The target is gamma-glutamylaminecyclotransferase from Percomorphaceae.

Target sequence: MARVLFYGTLKKGQPNYHHVLNRNNGNAEFLATAITIQRYPLVIATKDNIPFLLNLPGQGQRVHGELYQVDEKMLKYLDIFESVPNLYQRTVEEVEITEWAGKEEEKPPGRTIDAFVYSTTAYQPSWLSLPTYKSYDSYGDHGLTYVCEED

Starting binder: MEFEELAKKYDYDGIYRFFRMLFRRLYKEGRLTEENIRKALEYVEYSADHPEEYDLDSKKEVKRLVDEFFQ

The two are predicted to dock like this:
């Protein structure tokens, strides 16, 4: 079992959440809402309006997300969905729990916990001039609605 | 060339789209290997070096290039 923080299109109410619910991809259990301890630039980029978390610690803002416990099958699926080998990297990040929703016996003793987070070092320099966000919403006031890569 | 270098050197949304579509398909077919990733990098590097011949801004053309990779 592994803990993963979703900050982008996989969050509840966002365009790709259905992948998290699909049992054919594996199992995922919602644990908590959380924010990253470290600051990262979360930007919306490319013509497909994709949320990218840039691996530039100390820049941008602390990022809000949803913490899940996932099985090995789901973790392998997420690695492919995020195109891990060359586009996104999965790293261990310390996150601050804002609201625990998991089983009481699974609640961590402190206010922070380690979780996997997907980020990228494969970004264009022009992305550093884009607005950064604390929390991603595809349907937010920015008007940059996510475009699915499928037909 | 590494994907990071490719993405930084070329200003093509298509490179990002190509790899997302390709990796998902390779995974579904059980063919996601280091060799195939390397071949994909070389394949798209040529396309990115020849913008006069390839329209990487077009979703349709990127999809065509992904399909051609598997032939």
């Amino acid at each position: 079992m592994a803990r993963v923080l979703f900050y982008g299109t996989l969050k509840k109410g966002q365009p790709n959440y259905h992948h998290v619910l699909n049992r054919n991809n594996g199992n995922a259990e919602f644990l908590a809402t959380a924010i990253t301890i470290q600051r990262y630039p979360l930007v919306i980029a490319t013509k497909d309006n994709i949320p990218f978390l840039l691996n530039l610690p100390g820049q941008g803002q602390r990022v809000h997300g949803e913490l899940y416990q996932v099985d090995e099958k789901m973790l392998k699926y997420l690695d492919i969905f995020e195109s891990v080998p060359n586009l996104y990297q999965r790293t261990v990040e310390e996150v601050e729990i804002t609201e625990w929703a998991g089983k009481e016996e699974e609640k961590p003793p402190g206010r922070t916990i380690d979780a996997f987070v997907y980020s990228t070092t494969a970004y264009q320099p022009s992305w550093l001039s884009l607005p950064t966000y604390k929390s991603y919403d595809s349907y937010g006031d920015h008007g940059l609605t996510y475009v699915c890569e499928e037909d | 060339m590494e994907f990071e270098e490719l993405a930084k050197k070329y200003d093509y949304d298509g490179i990002y789209r190509f790899f997302r579509m390709l990796f998902r398909r390779l995974y579904k077919e059980g063919r996601l290997t280091e060799e195939n990733i390397r071949k994909a990098l070389e394949y798209v590097e040529y396309s990115a070096d020849h913008p006069e011949e390839y329209d990487l801004d077009s979703k349709k053309e990127v999809k065509r290039l992904v399909d051609e990779f598997f032939q």

Every structure and outcome here is a model's prediction, not a laboratory measurement.

What happens with D to Q at binder position 13 and R to Y at position 20? Predicted affinity falls sharply against the parent, the best design so far. The parent's D13, in a loop, touches the target's T46 and K47, while R20 on helix 2 forms a salt bridge with the target's E149. Both charges are lost, and the variant cannot be placed reliably.

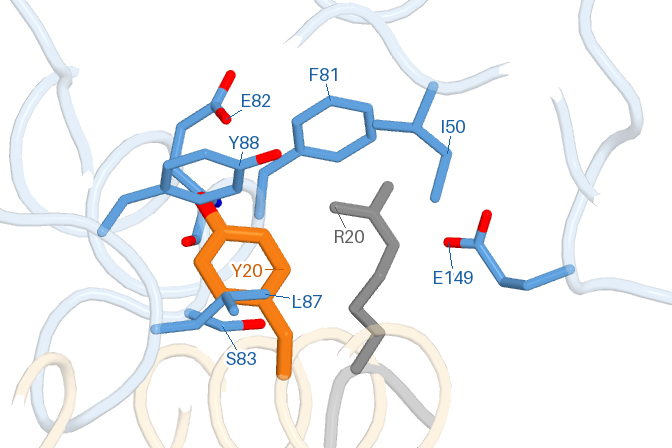
R to Y at position 20, overlaid on the parent's pose near target L87 and E149, with the old side chain gray, the new one orange and the target blue. In every panel, a dashed line is a polar contact in that particular model; only those that persist from model to model count as bonds in the text.

How about R to E at position 20 with K to N at position 59? This step is predicted to be very harmful, and the binding mode becomes uncertain. K59, on helix 4, had hydrogen bonded to the backbone of target C148 and E150. Two positive charges leave this acidic stretch and a negative one arrives, which may cause repulsion.

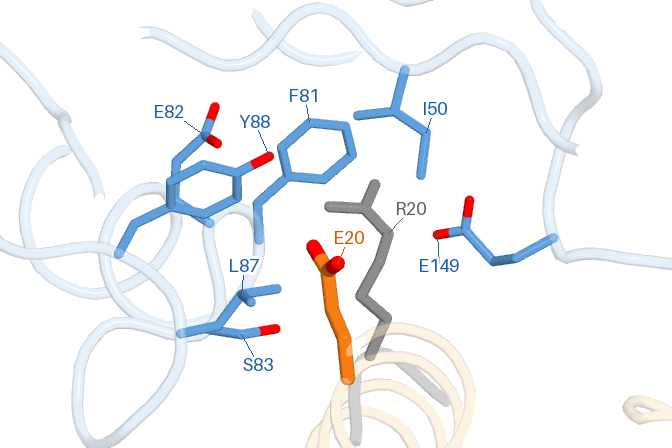
R to E at position 20, overlaid on the parent's pose near target L87 and E149.

What do M to F at position 21 and K to H at position 59 bring? A large drop in predicted affinity follows, with no dependable pose. Both original side chains lie against the target's E149, and rigid rings may fit there less readily than flexible chains.

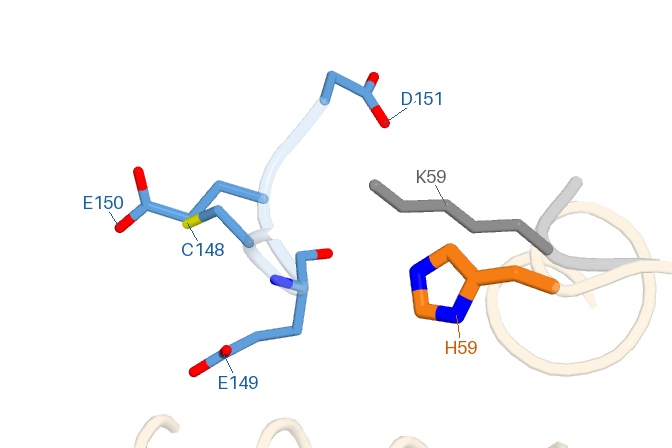
K to H at position 59, overlaid on the parent's pose beside target C148 to D151.

Does D to E at position 13 with Y to F at position 16 make a difference? Predicted affinity falls steeply, and the pose is unresolved. Y16, on helix 2, nestles among target T46, L87 and W127 and hydrogen bonds to the A122 backbone. Phenylalanine lacks the hydroxyl for such a bond, though the longer acid at 13 could also be responsible.

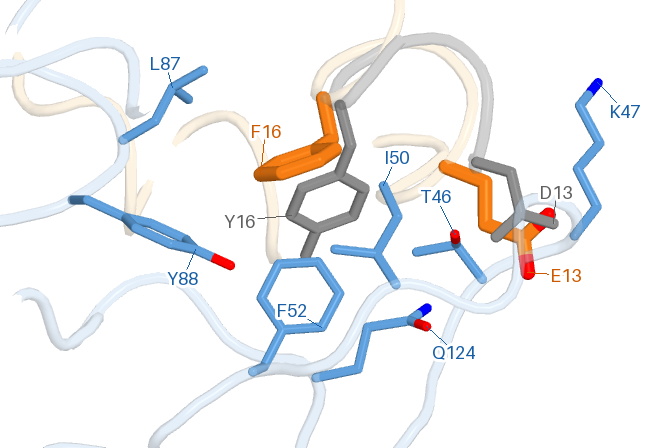
Y to F at position 16 and D to E at position 13, near target T46, K47, F52 and L87.

What comes of Y to H at position 10 and R to Y at position 17? The pair is predicted to be strongly harmful, leaving the placement in doubt. Loop residue Y10 reaches target Q124 through its backbone, which histidine could also do. R17 on helix 2 pairs with target D48, a salt bridge tyrosine cannot form.

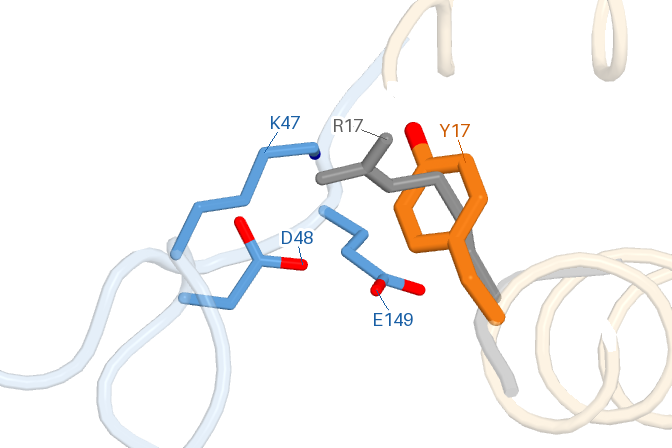
R to Y at position 17, near target K47, D48 and E149.

How does the binder take Y to M at position 16 and K to D at position 63? Predicted affinity drops a long way, and no clear pose emerges. Methionine gives up the ring that sat against target L87 and W127. K63, on helix 4, has no steady target contact, but reversing its charge could still matter.

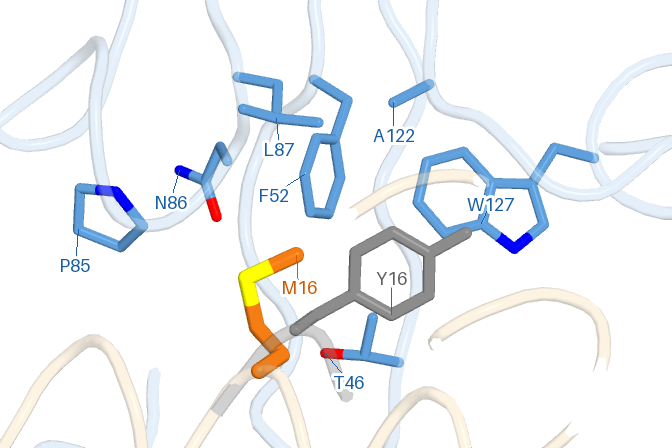
Y to M at position 16, near target F52, L87 and W127.

What about L to I at position 6 and Y to W at position 16? Predicted affinity rises sharply, and this design becomes the parent. W16 gives up the contact with target T46 and the hydrogen bond to A122, but still touches L87, A122 and W127 and adds F52, Y88 and T120. The larger ring probably fills this aromatic pocket better. Nearby, the binder's D11 and Y12 gain hydrogen bonds to target S126 and Q124, respectively. Position 6, on helix 1, has no steady target contact before or after, though its contribution is not tested separately.

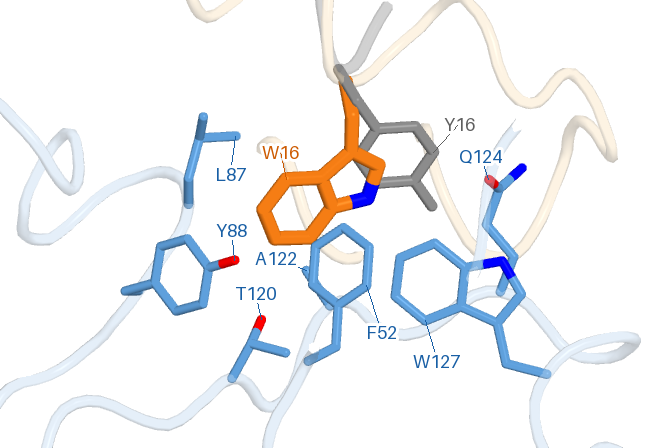
Y to W at position 16, among target F52, L87, Y88, T120 and W127.

Where do R to A at position 20 and Y to F at position 27 lead? They are predicted to be very harmful, and the model cannot settle on a pose. Alanine removes the reach toward target L87 and E149, while Y27, the helix 2 residue resting on target I80, loses its hydroxyl.

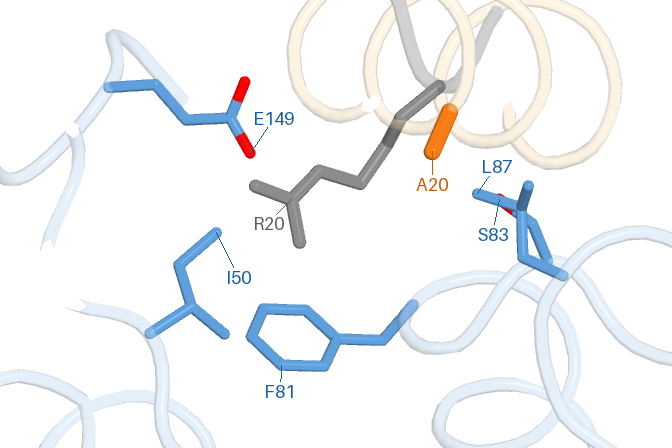
R to A at position 20, overlaid on the parent's pose near target L87 and E149.

What if Y to F at position 10 accompanies R to Y at position 17? Predicted affinity falls far, with no trustworthy placement. Position 10 changes only slightly, and both steps with tyrosine at 17 fare poorly, so the lost salt bridge to target D48 is the likelier cause.

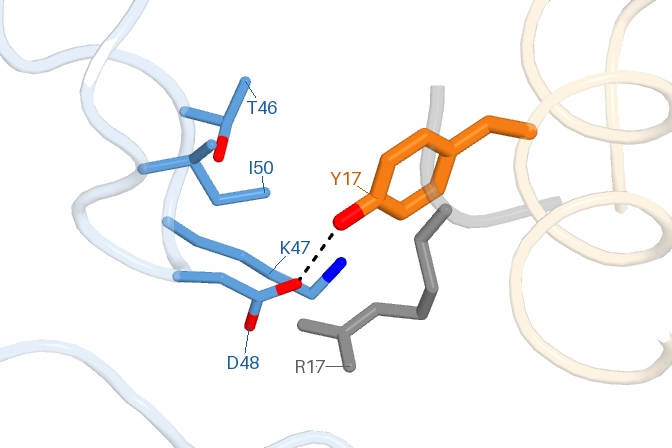
R to Y at position 17, near target T46, K47, D48 and I50.

How do F to L at position 19 and R to F at position 20 fare? The predicted loss of affinity is large, and the pose is uncertain. These helix 2 neighbors both touch target L87, with F19 also meeting N86. Moving the ring one position along and dropping the charge apparently does not preserve that fit.

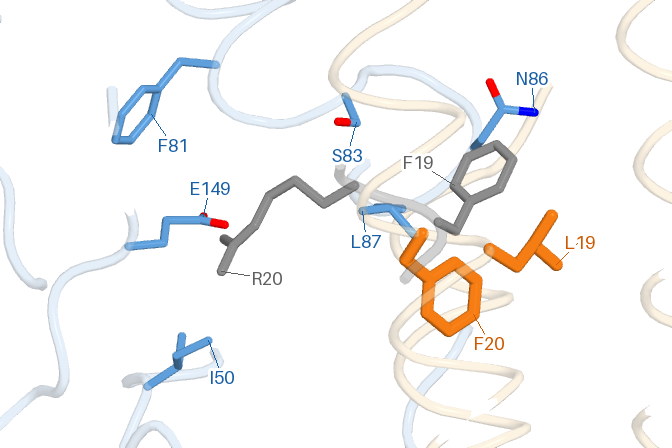
F to L at position 19 and R to F at position 20, overlaid on the parent's pose near target N86, L87 and E149.

What is the effect of R to L at position 20 with R to Y at position 24? The step is predicted to be highly harmful, and the binder finds no definite position. R24, on helix 2, had lain against target F81, hydrogen bonded to its backbone and paired with D151. Every replacement of R20 has fared badly, suggesting that its length and charge matter, although each came with a second substitution.

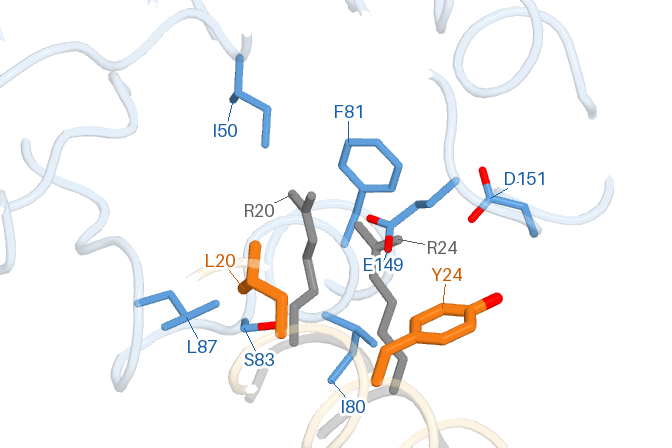
R to L at position 20 and R to Y at position 24, overlaid on the parent's pose near target F81, E149 and D151.

What follows from F to V at position 3 and I to L at position 15? Predicted affinity rises, and both substitutions are carried forward. On helix 1, the smaller V3 still touches target L87 and A122 and adds N86. On helix 2, L15 meets target Q124, where isoleucine had no steady contact. The binder's D11 also gains a hydrogen bond to Q124, and F23 shifts from target I80 to N86 and L87. A closer fit is plausible, but the credit cannot be divided.

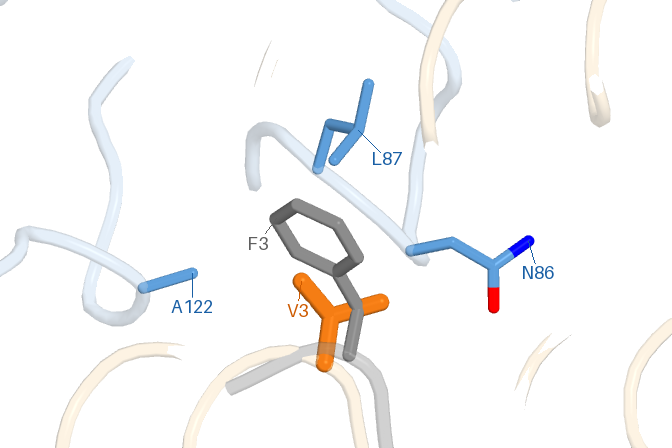
F to V at position 3, beside target N86, L87 and A122.

How does D to E at position 11 go with L to F at position 15? Predicted affinity falls markedly. Loop residue D11 had hydrogen bonded to target Q124 and S126, whereas E11 only grazes Q124, perhaps because it is too long for that geometry. F15 trades Q124 for target L87, and the binder's K8 loses its hydrogen bond to the target's Y123 backbone.

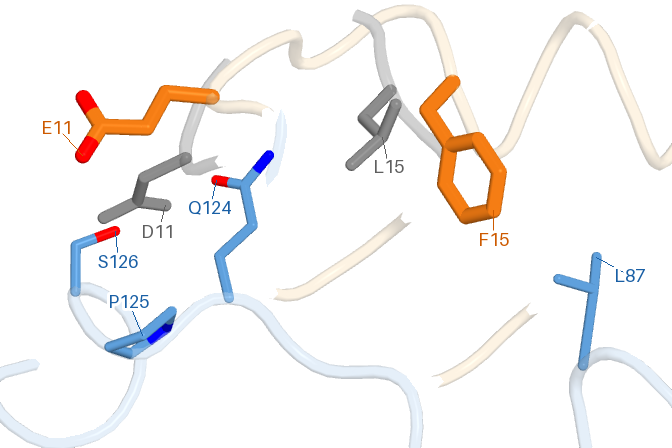
D to E at position 11 and L to F at position 15, near target L87, Q124 and S126.

And L to Y at position 15 with R to L at position 17? Together they are predicted to be very harmful. Y15 holds no steady target contact, and uncharged L17 merely brushes target D48 and E149. The loss fits the earlier hints that the salt bridge at 17 matters and that a ring suits position 15 poorly.

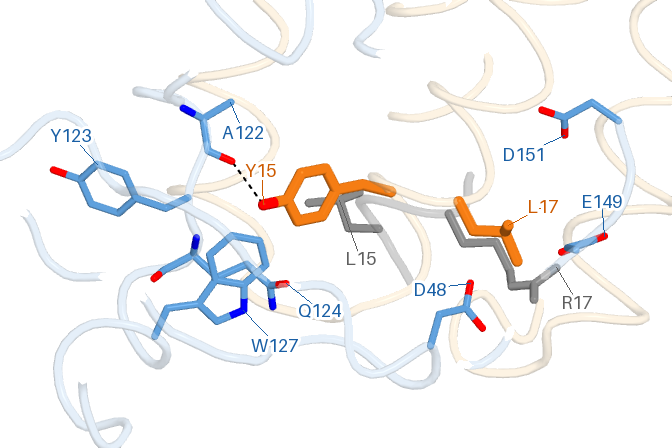
L to Y at position 15 and R to L at position 17, near target D48, Q124 and E149.

What do W to Y at position 16 and M to L at position 21 do? They bring a steep fall in predicted affinity. Tyrosine keeps target F52, L87 and Y88 and adds I50, but loses T120 and W127. L21 makes only faint contact with target E149 and E150, where M21 had no steady contact in this parent. The result again suggests that the pocket prefers the larger ring.

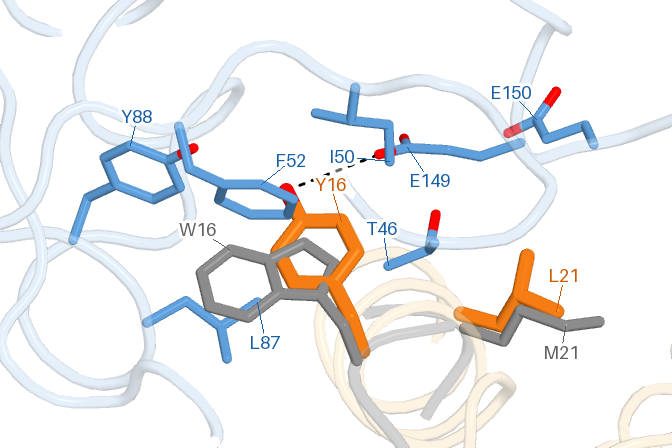
W to Y at position 16 and M to L at position 21, near target F52, L87, Y88 and E149.

How about A to E at position 7 and F to V at position 23? Predicted affinity is much lower. A7, on helix 1, sat against target A122, while E7 only skims Q124, and neighboring K8 loses its hold on target T121 and Y123. On helix 2, V23 gives up target N86 and L87 for glancing contact with I80 and S83. One side chain may be too large and the other too small.

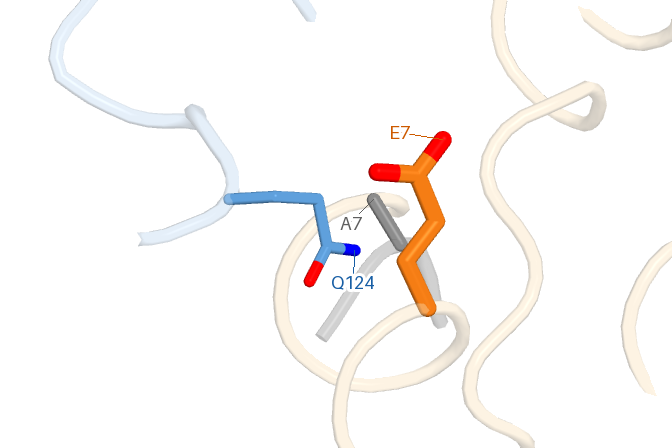
A to E at position 7, with the parent overlaid on the new pose near target Q124.

What happens with F to L at position 23 and K to L at position 59? The combination is predicted to be severely harmful, with no reliable pose. Position 23 loses its ring against target N86 and L87. In this parent, K59 touches target K47 and forms a salt bridge with D48, which leucine cannot do.

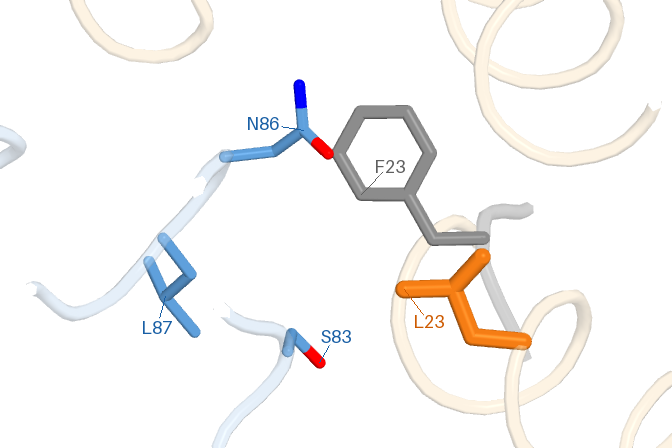
F to L at position 23, near target S83, N86 and L87.

What results from D to T at position 13 and L to E at position 15? Predicted affinity plunges, and the binding mode is unclear. Threonine may not reproduce D13's hydrogen bond to the target's K47 backbone, and glutamate puts a charge where leucine lay against target Q124.

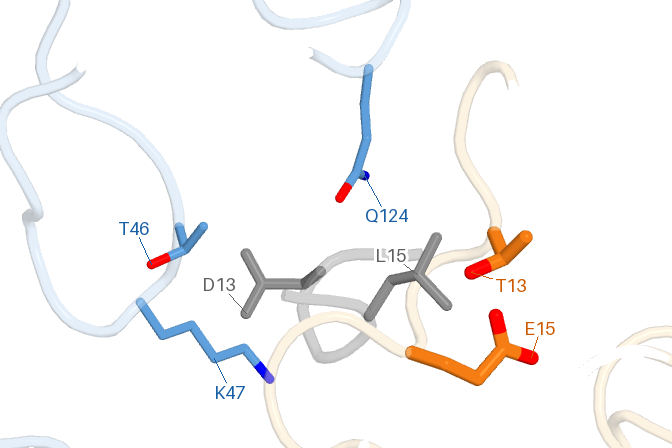
D to T at position 13 and L to E at position 15, overlaid on the parent's pose near target T46, K47 and Q124.

How do A to V at position 7 and K to V at position 8 turn out? Predicted affinity falls heavily, and the binder cannot be placed with confidence. Valine may crowd target A122 at position 7, and at 8 its side chain cannot replace lysine's hydrogen bonds to the backbone of target T121 and Y123. Adjacent branched residues could also weaken helix 1.

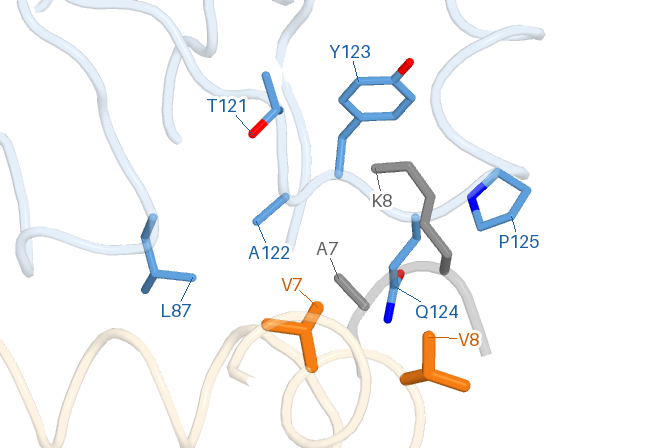
A to V at position 7 and K to V at position 8, near target T121, A122 and Y123.

The best design overall carries F to V at position 3, L to I at position 6, I to L at position 15 and Y to W at position 16. Its interface is modelled with confidence, and its predicted affinity is far above the starting binder's.

Final binder: MEVEEIAKKYDYDGLWRFFRMLFRRLYKEGRLTEENIRKALEYVEYSADHPEEYDLDSKKEVKRLVDEFFQ

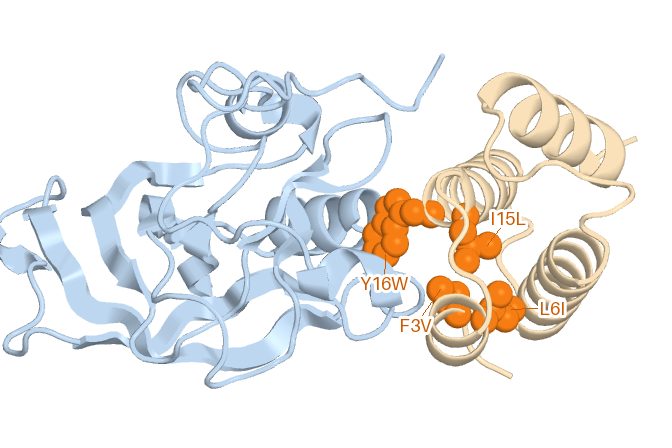
The final complex, with the target pale blue, the binder pale orange and the side chains that differ from the start as orange spheres.

Because every step changes two residues, the preferences at single positions are inferences. The predictions favor tryptophan at binder position 16, in the pocket formed by target F52, L87, Y88, T120 and W127. Around it, they favor a compact V3 and aromatic F19 and F23 against target L87, a small A7 against target A122, and leucine at 15 beside target Q124.

At the polar edges, they favor the binder's short aspartates, D11 toward target Q124 and S126 and D13 toward the target's K47 backbone, with K8 reaching the backbone of target T121 and Y123. Long, positive side chains suit the acidic side: R17 and K59 pair with target D48, R24 pairs with target E150, and R20 lies along target L87, though without its earlier salt bridge. The predictions argue against removing those positive charges, lengthening the aspartates, enlarging position 7, putting a ring or an acid at 15, or shrinking the aromatic side chains at 16, 19 and 23.